Biochemist: The target is ribosome-binding factor A from Gammaproteobacteria: MPREYSRSQRMGAQVLRTLSELLWTEVKDPRLESASLTAVELSRDLSVARVYFSLLNPDDEPQPALDALTKASGFLRSKLGRAMKVRHVPELRFAHDDSIAHGSAMSKLIQDAIDQGNNGKD

The starting nanobody, numbered sequentially, is: EVQLVESGGGLVQAGGSLGLSCSASGLISLLLYIGWYRQAPGKQREFVARILKFGTTEYADTVKGRFTISRDNAKNTVYLQMNSLKPEDTAVYYCSSENIFNEQYWGQGTLVTVSS

Computed backbone of the complex, before any changes:
């Protein structure tokens, strides 16, 4: 069996795929037309999901998409809970994925662990 | 997965017009865009045009005003109407797409030759 942090990463990947499909099918906000979700980092207790997004054109300003995702966060959280059939749905916190400039989604995973102590990565 | 099949390539005289089509099949509901790239012999592949989920279109500066991209959702087909063609438009034209997970798909390409 994989290590416990590997289970958290597998659940994060499942959240990412499910949330990406929900965003694409259920949210019809033009500010999100070129947005895609790139990574999910779950806290250790699974209470928070940090969800990263990127834009098709990296020169576009990310704030309109961030505002749209934040506005939709409660709706998406509810849909996520039903789609995954779980009772304890993490709070969704969206952030722009600037890893294109830094070259790695791993940098964001490491930074999140530092910000939250050992949350979600161990 | 996603399959992209181009058609409509051929030989046309400078100043003429040609329409390309791209038929998409498979898991196409998750695509961010369907569009076109082209590659002339000895040159890098370059962006031509794309059409996004809500119908926003984007064009390379070199084709603006001459090329029009459109979509028929009932047929899952994207069209590239090329007008006022120039010899420098000669290239293999590739249909291209990217899904919401940033996985890229390419067709096999269709040759467009513009004679002077």

How does it sit?

Structural biologist: Its CDR1 and CDR3 meet the target helix bearing R17, S20, E21 and W24, while CDR2 lies against target loop residues including P30, E33 and L56. Structures and outcomes here are computed, not measured, with each effect resting on a predicted interface score.

Biochemist: What about L30N/K53F/I100H? Binder L30 grazes target W24, K53 packs against W24 and hydrogen-bonds to its backbone, and I100 rests on target S20, E21 and W24.

Structural biologist: This mutant is far inferior by the score, with no reliable pose. All three mutations alter the surroundings of W24, so blame cannot be divided.

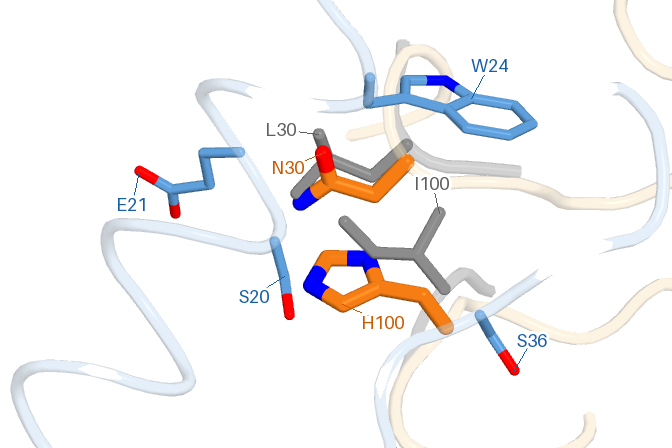
I100H and L30N overlaid on the reference pose near target S20, E21 and W24, with old side chains gray, new ones orange and target residues blue. Each close-up shows one of several predicted models, with close polar atoms joined by dashes; some don't hold up in repeat predictions, and the text doesn't count them.

Biochemist: And F54A/I100L? Besides changing binder 100, it replaces F54, which covers target K28, P30 and E33.

Structural biologist: It is expected to hurt badly, and the nanobody cannot be placed confidently. Losing the ring may cost packing, though leucine's different branching could also matter.

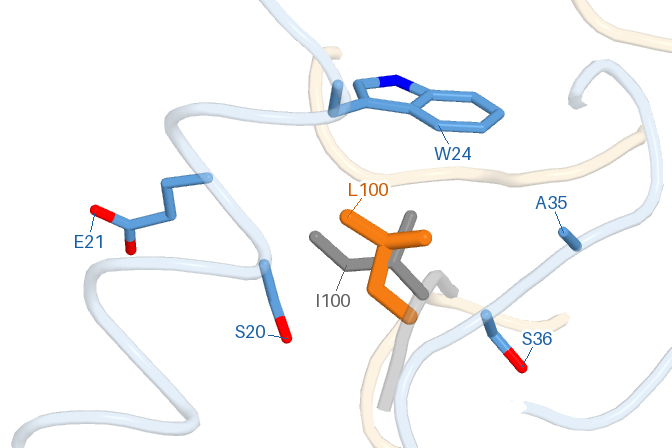
I100L overlaid on the reference pose near target S20, E21 and W24.

Biochemist: F54Y/E58N/I100V changes those same two contact positions, plus binder E58, which has no stable target partner.

Structural biologist: That is superior by the score and becomes the reference. In a shifted pose, Y54 keeps target P30 and E33 but leaves K28, V100 keeps target S20 and W24 but leaves E21, and N58 has no steady contact. These contacts don't explain the gain.

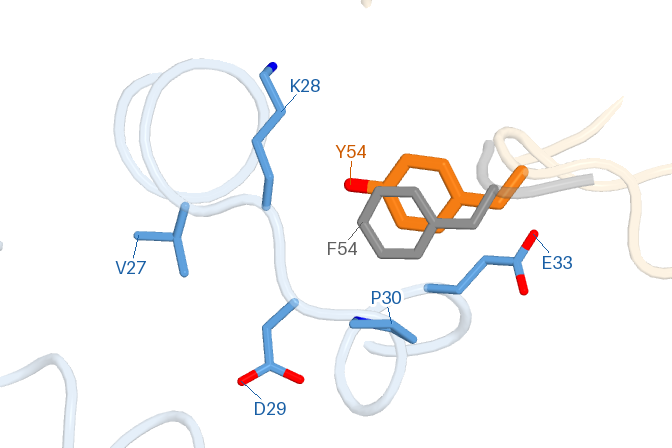
F54Y beside target K28, P30 and E33.

Biochemist: What of Y33K/N102Y? Binder Y33 leans on target L56, and N102 hydrogen-bonds to target S36.

Structural biologist: By the score it is much inferior, and its pose is uncertain. Lysine may be a poor partner for leucine, or tyrosine too bulky beside S36.

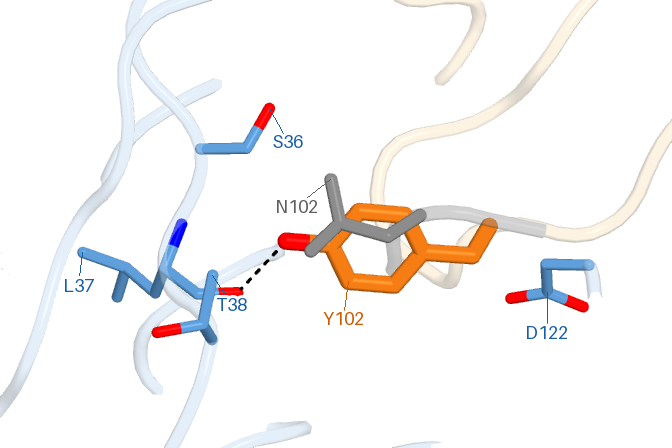
N102Y near target S36, L37 and T38.

Biochemist: How does G55H/V100Y fare? Binder G55 bonds through its backbone to target E33, and V100 touches target S20 and W24.

Structural biologist: It should hurt severely. No dependable pose emerges, perhaps because rings crowd places that held small residues.

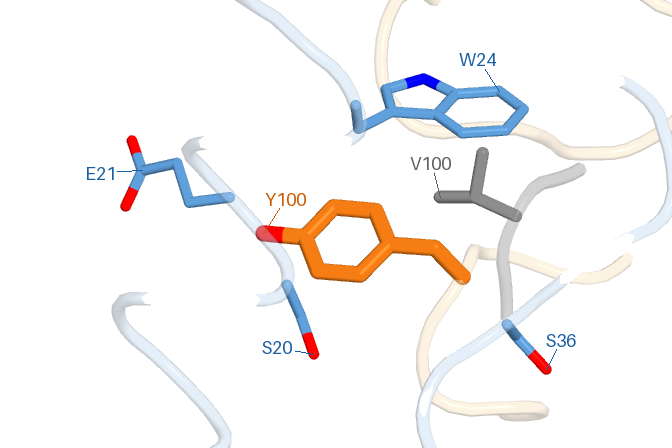
V100Y near target S20, E21 and W24.

Biochemist: And K53R/F101H? Binder K53 holds target W24 near the like-charged K28, while F101 lies over target R17, S20 and E21.

Structural biologist: The pair is expected to help, and the reference takes both. R53 retains lysine's contacts, and H101 packs on target R17 and E21, adding a hydrogen bond to E21. The pose moves, and binder N102 releases target S36. A polar ring plausibly suits this charged patch, but neither mutation is isolated.

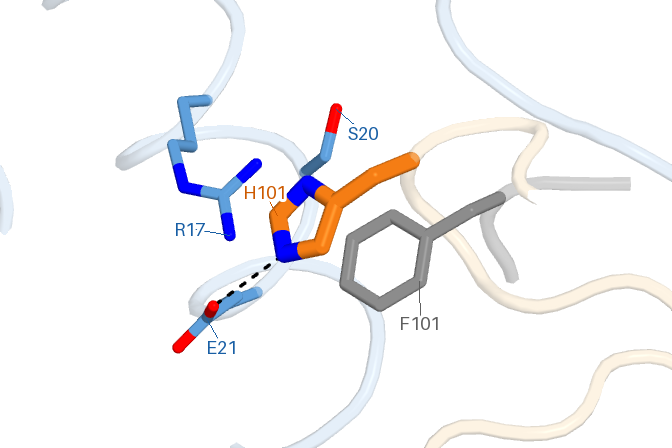
F101H beside target R17, S20 and E21.

Biochemist: In E98Y/V100F, binder E98 only brushes target I110, and V100 sits on target S20 and W24.

Structural biologist: The mutant is inferior by the score. Y98 finds no steady partner, while F100 additionally reaches target E21. The pose shifts, and binder R53 trades the backbone of target W24 for that of target L32. The larger ring may displace the neighboring loops.

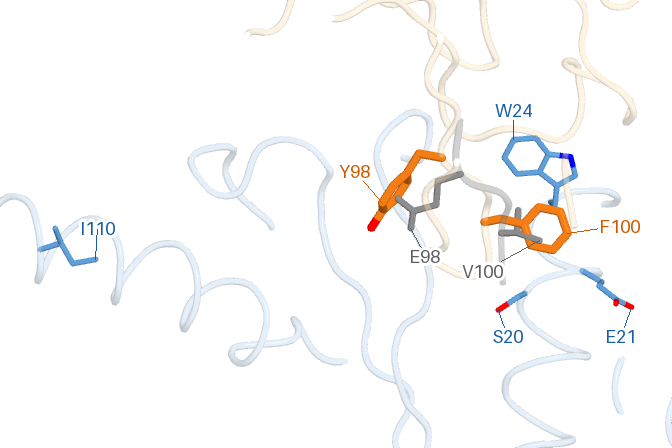
V100F and E98Y with target S20, E21, W24 and I110.

Biochemist: What does Y54L do alone? The binder's tyrosine packs on target P30 and E33, with a backbone bond to E33.

Structural biologist: It is expected to hurt. Leucine keeps those contacts, but as the pose moves, binder R53 loses its bond to target W24, although binder N102 regains target S36. A flat ring probably seats this loop better.

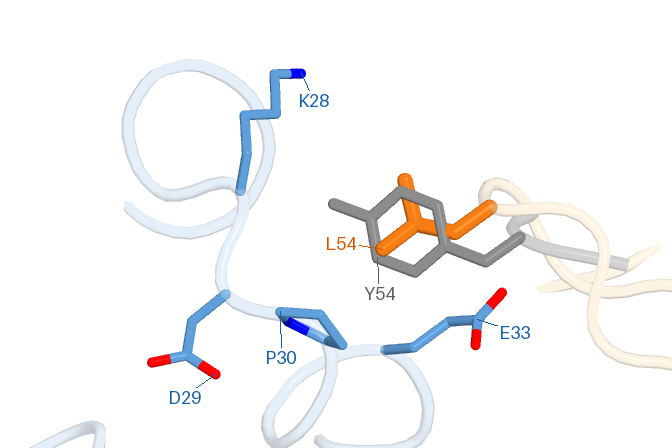
Y54L beside target P30 and E33.

Biochemist: And L32K, where the binder's leucine packs against target W24?

Structural biologist: By the score this is superior, so K32 joins the reference. Lysine still packs on W24, in an adjusted pose. Its long chain can lie along an indole, and its charge might favor the aromatic face, but the contacts don't establish why it gains.

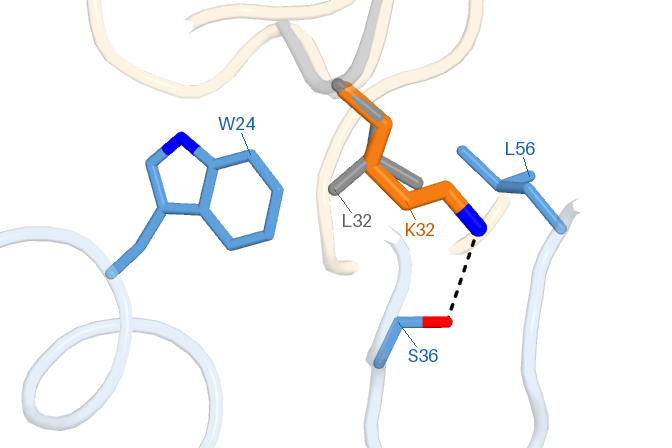
L32K beside target W24.

Biochemist: What about R53M? Binder R53 now packs on target W24 and hydrogen-bonds to the backbones of target W24 and L32.

Structural biologist: Expect it to hurt. Methionine keeps the packing and gains a backbone bond to target E33, but arginine's bonds vanish. So do binder R50's bond to target N57 and binder T56's backbone bond to E33. Packing alone apparently cannot replace a hydrogen-bond donor.

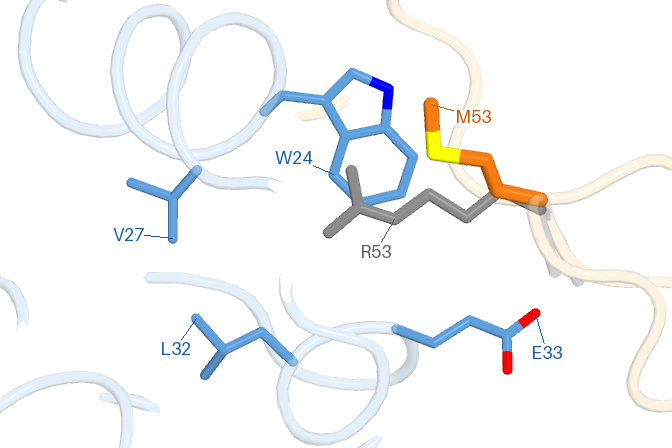
R53M among target W24, L32 and E33.

Biochemist: Consider L31W/T56Y/V100A. Binder L31 skims target W24, T56 bonds to target E33 through backbone and side chain, and V100 touches target S20 and W24.

Structural biologist: That mutant is far inferior by the score and lacks a trustworthy pose. Losing threonine's bond, trimming valine or adding tryptophan's bulk could each contribute.

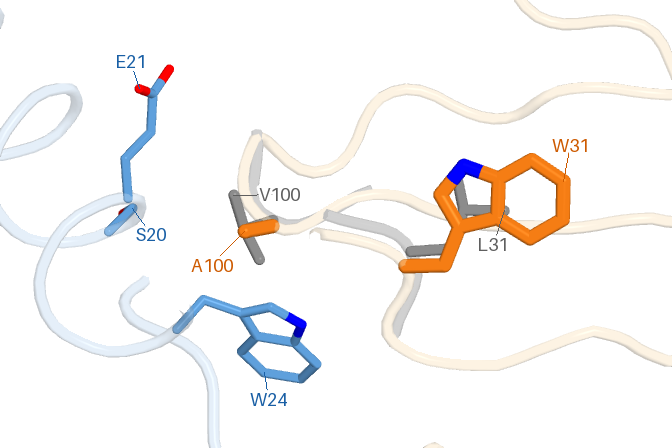
V100A and L31W overlaid on the reference pose near target S20, E21 and W24.

Biochemist: R53K/Y54F/H101F restores three starting residues. Binder R53 holds target W24 and L32, Y54 covers target P30 and E33, and H101 bonds to target E21.

Structural biologist: Together they are expected to hurt. K53 bonds only to W24, F54 keeps tyrosine's contacts, and F101 packs without the E21 bond. Binder R50 and T56 each lose a bond too, though N102 gains one to target L37. The thinner polar network is a plausible cause.

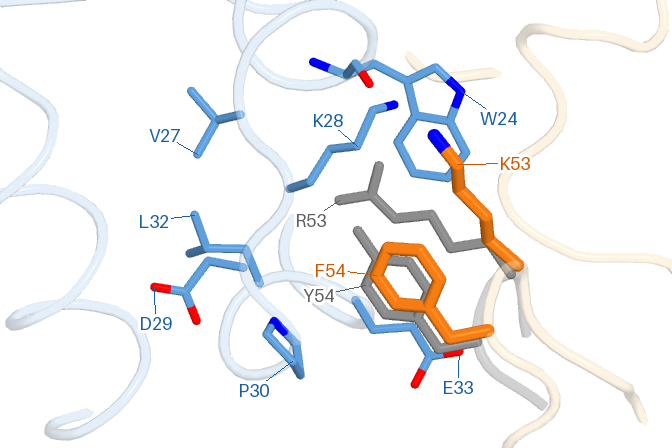
Y54F and R53K near target W24, P30, L32 and E33.

Biochemist: And R53Y, replacing the arginine that bonds to target W24 and L32?

Structural biologist: It comes out inferior by the score. Tyrosine packs on W24 in a shifted pose but makes neither backbone bond, and binder R50 and T56 again lose bonds. Its rigidly held hydroxyl presumably cannot reach where arginine does.

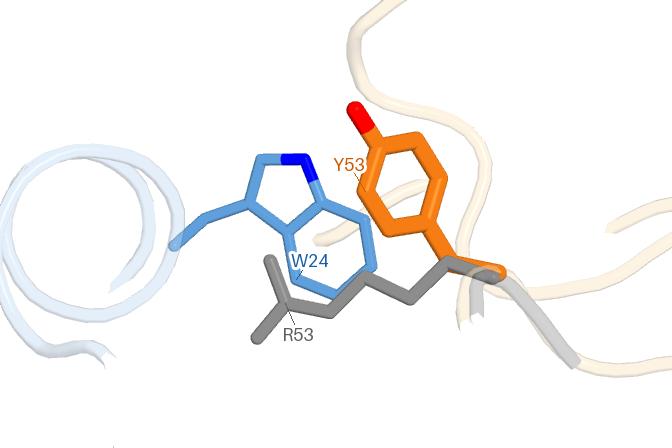
R53Y beside target W24, with the old binder overlaid on the new pose.

Biochemist: How about L30P/R53Y/V100T? Binder L30 now rests on target E21, R53 holds target W24 and L32, and V100 contacts target S20 and W24.

Structural biologist: This should hurt greatly, and no pose is convincing. Since R53Y alone costs less, the additional damage likely comes from proline constraining CDR1, threonine's polarity, or both.

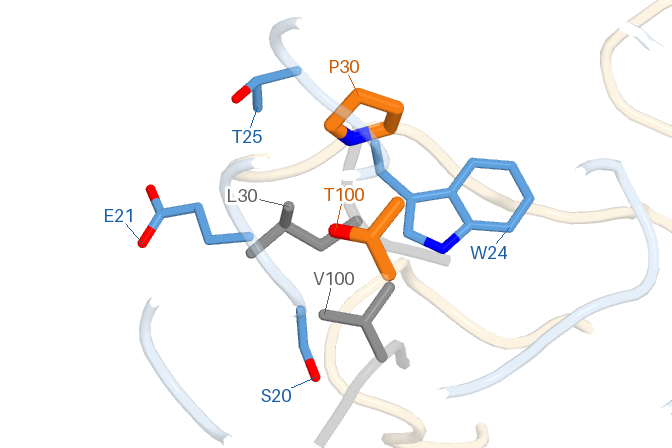
V100T and L30P near target S20, E21 and W24.

Biochemist: What happens with L52F/Y54D? Binder L52 nestles against target E33, S34 and L56, and Y54 covers target P30 and E33.

Structural biologist: The score rates it far inferior. The pose shifts, F52 exchanges target E33 for N57, and D54 leaves P30 and brings negative charge near E33. Binder R53 gains a salt bridge to E33, but G55 loses its bond there. Repulsion and lost ring packing are likely contributors.

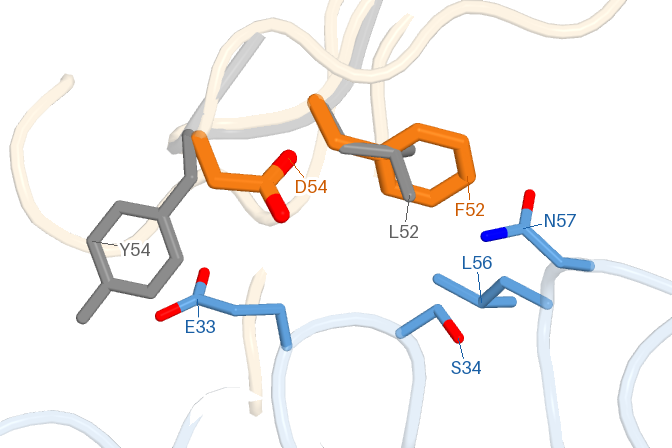
L52F and Y54D near target E33, S34, L56 and N57, with the old binder overlaid on the new pose.

Biochemist: And R53H/G55L/T56P? Binder R53 bonds to target W24 and L32, while G55 and T56 bond to target E33.

Structural biologist: It is expected to hurt heavily, leaving no credible pose. Histidine is shorter than arginine, leucine restricts the backbone more than glycine, and proline lacks an amide hydrogen, so each could disrupt this network.

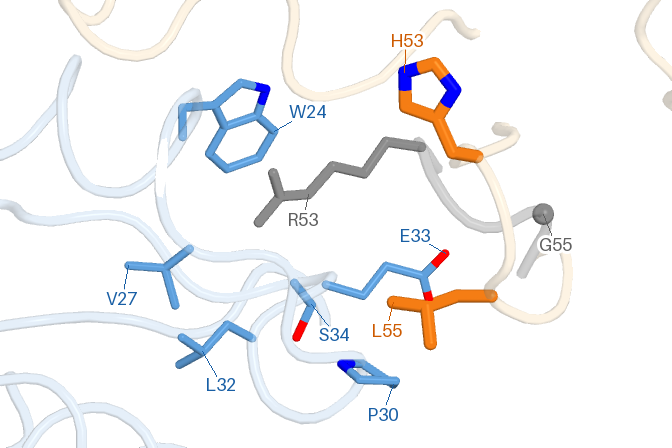
R53H and G55L overlaid on the reference pose near target W24, L32 and E33.

Biochemist: Which design is best overall?

Structural biologist: The one carrying L32K/K53R/F54Y/E58N/I100V/F101H, far superior to the start by the score and with a confidently predicted interface: EVQLVESGGGLVQAGGSLGLSCSASGLISLLKYIGWYRQAPGKQREFVARILRYGTTNYADTVKGRFTISRDNAKNTVYLQMNSLKPEDTAVYYCSSENVHNEQYWGQGTLVTVSS

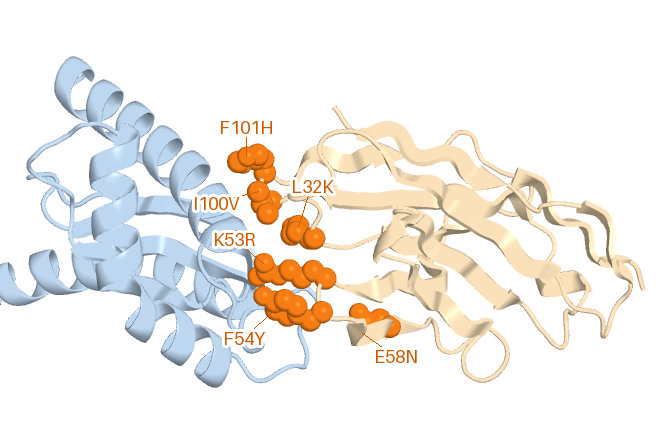
The final complex, with the target pale blue, the binder pale orange and side chains that differ from the start as orange spheres.

Biochemist: What does this target want from a binder?

Structural biologist: The predictions favor surrounding target W24 and hydrogen-bonding to target E33. Single mutations support lysine at binder 32 against W24, arginine at 53 donating bonds to the target backbone, and an aromatic ring at 54 over target P30.

Evidence from combined mutations is less direct. It favors keeping binder G55 and T56 for E33, L52 and Y33 against target L56, a compact hydrophobic valine at 100, and histidine at 101 to bond with target E21. The predictions argue against packing-only replacements at 53 and, more tentatively, against negative charge near E33, bulky residues at 55 or 100, and proline at 30 or 56.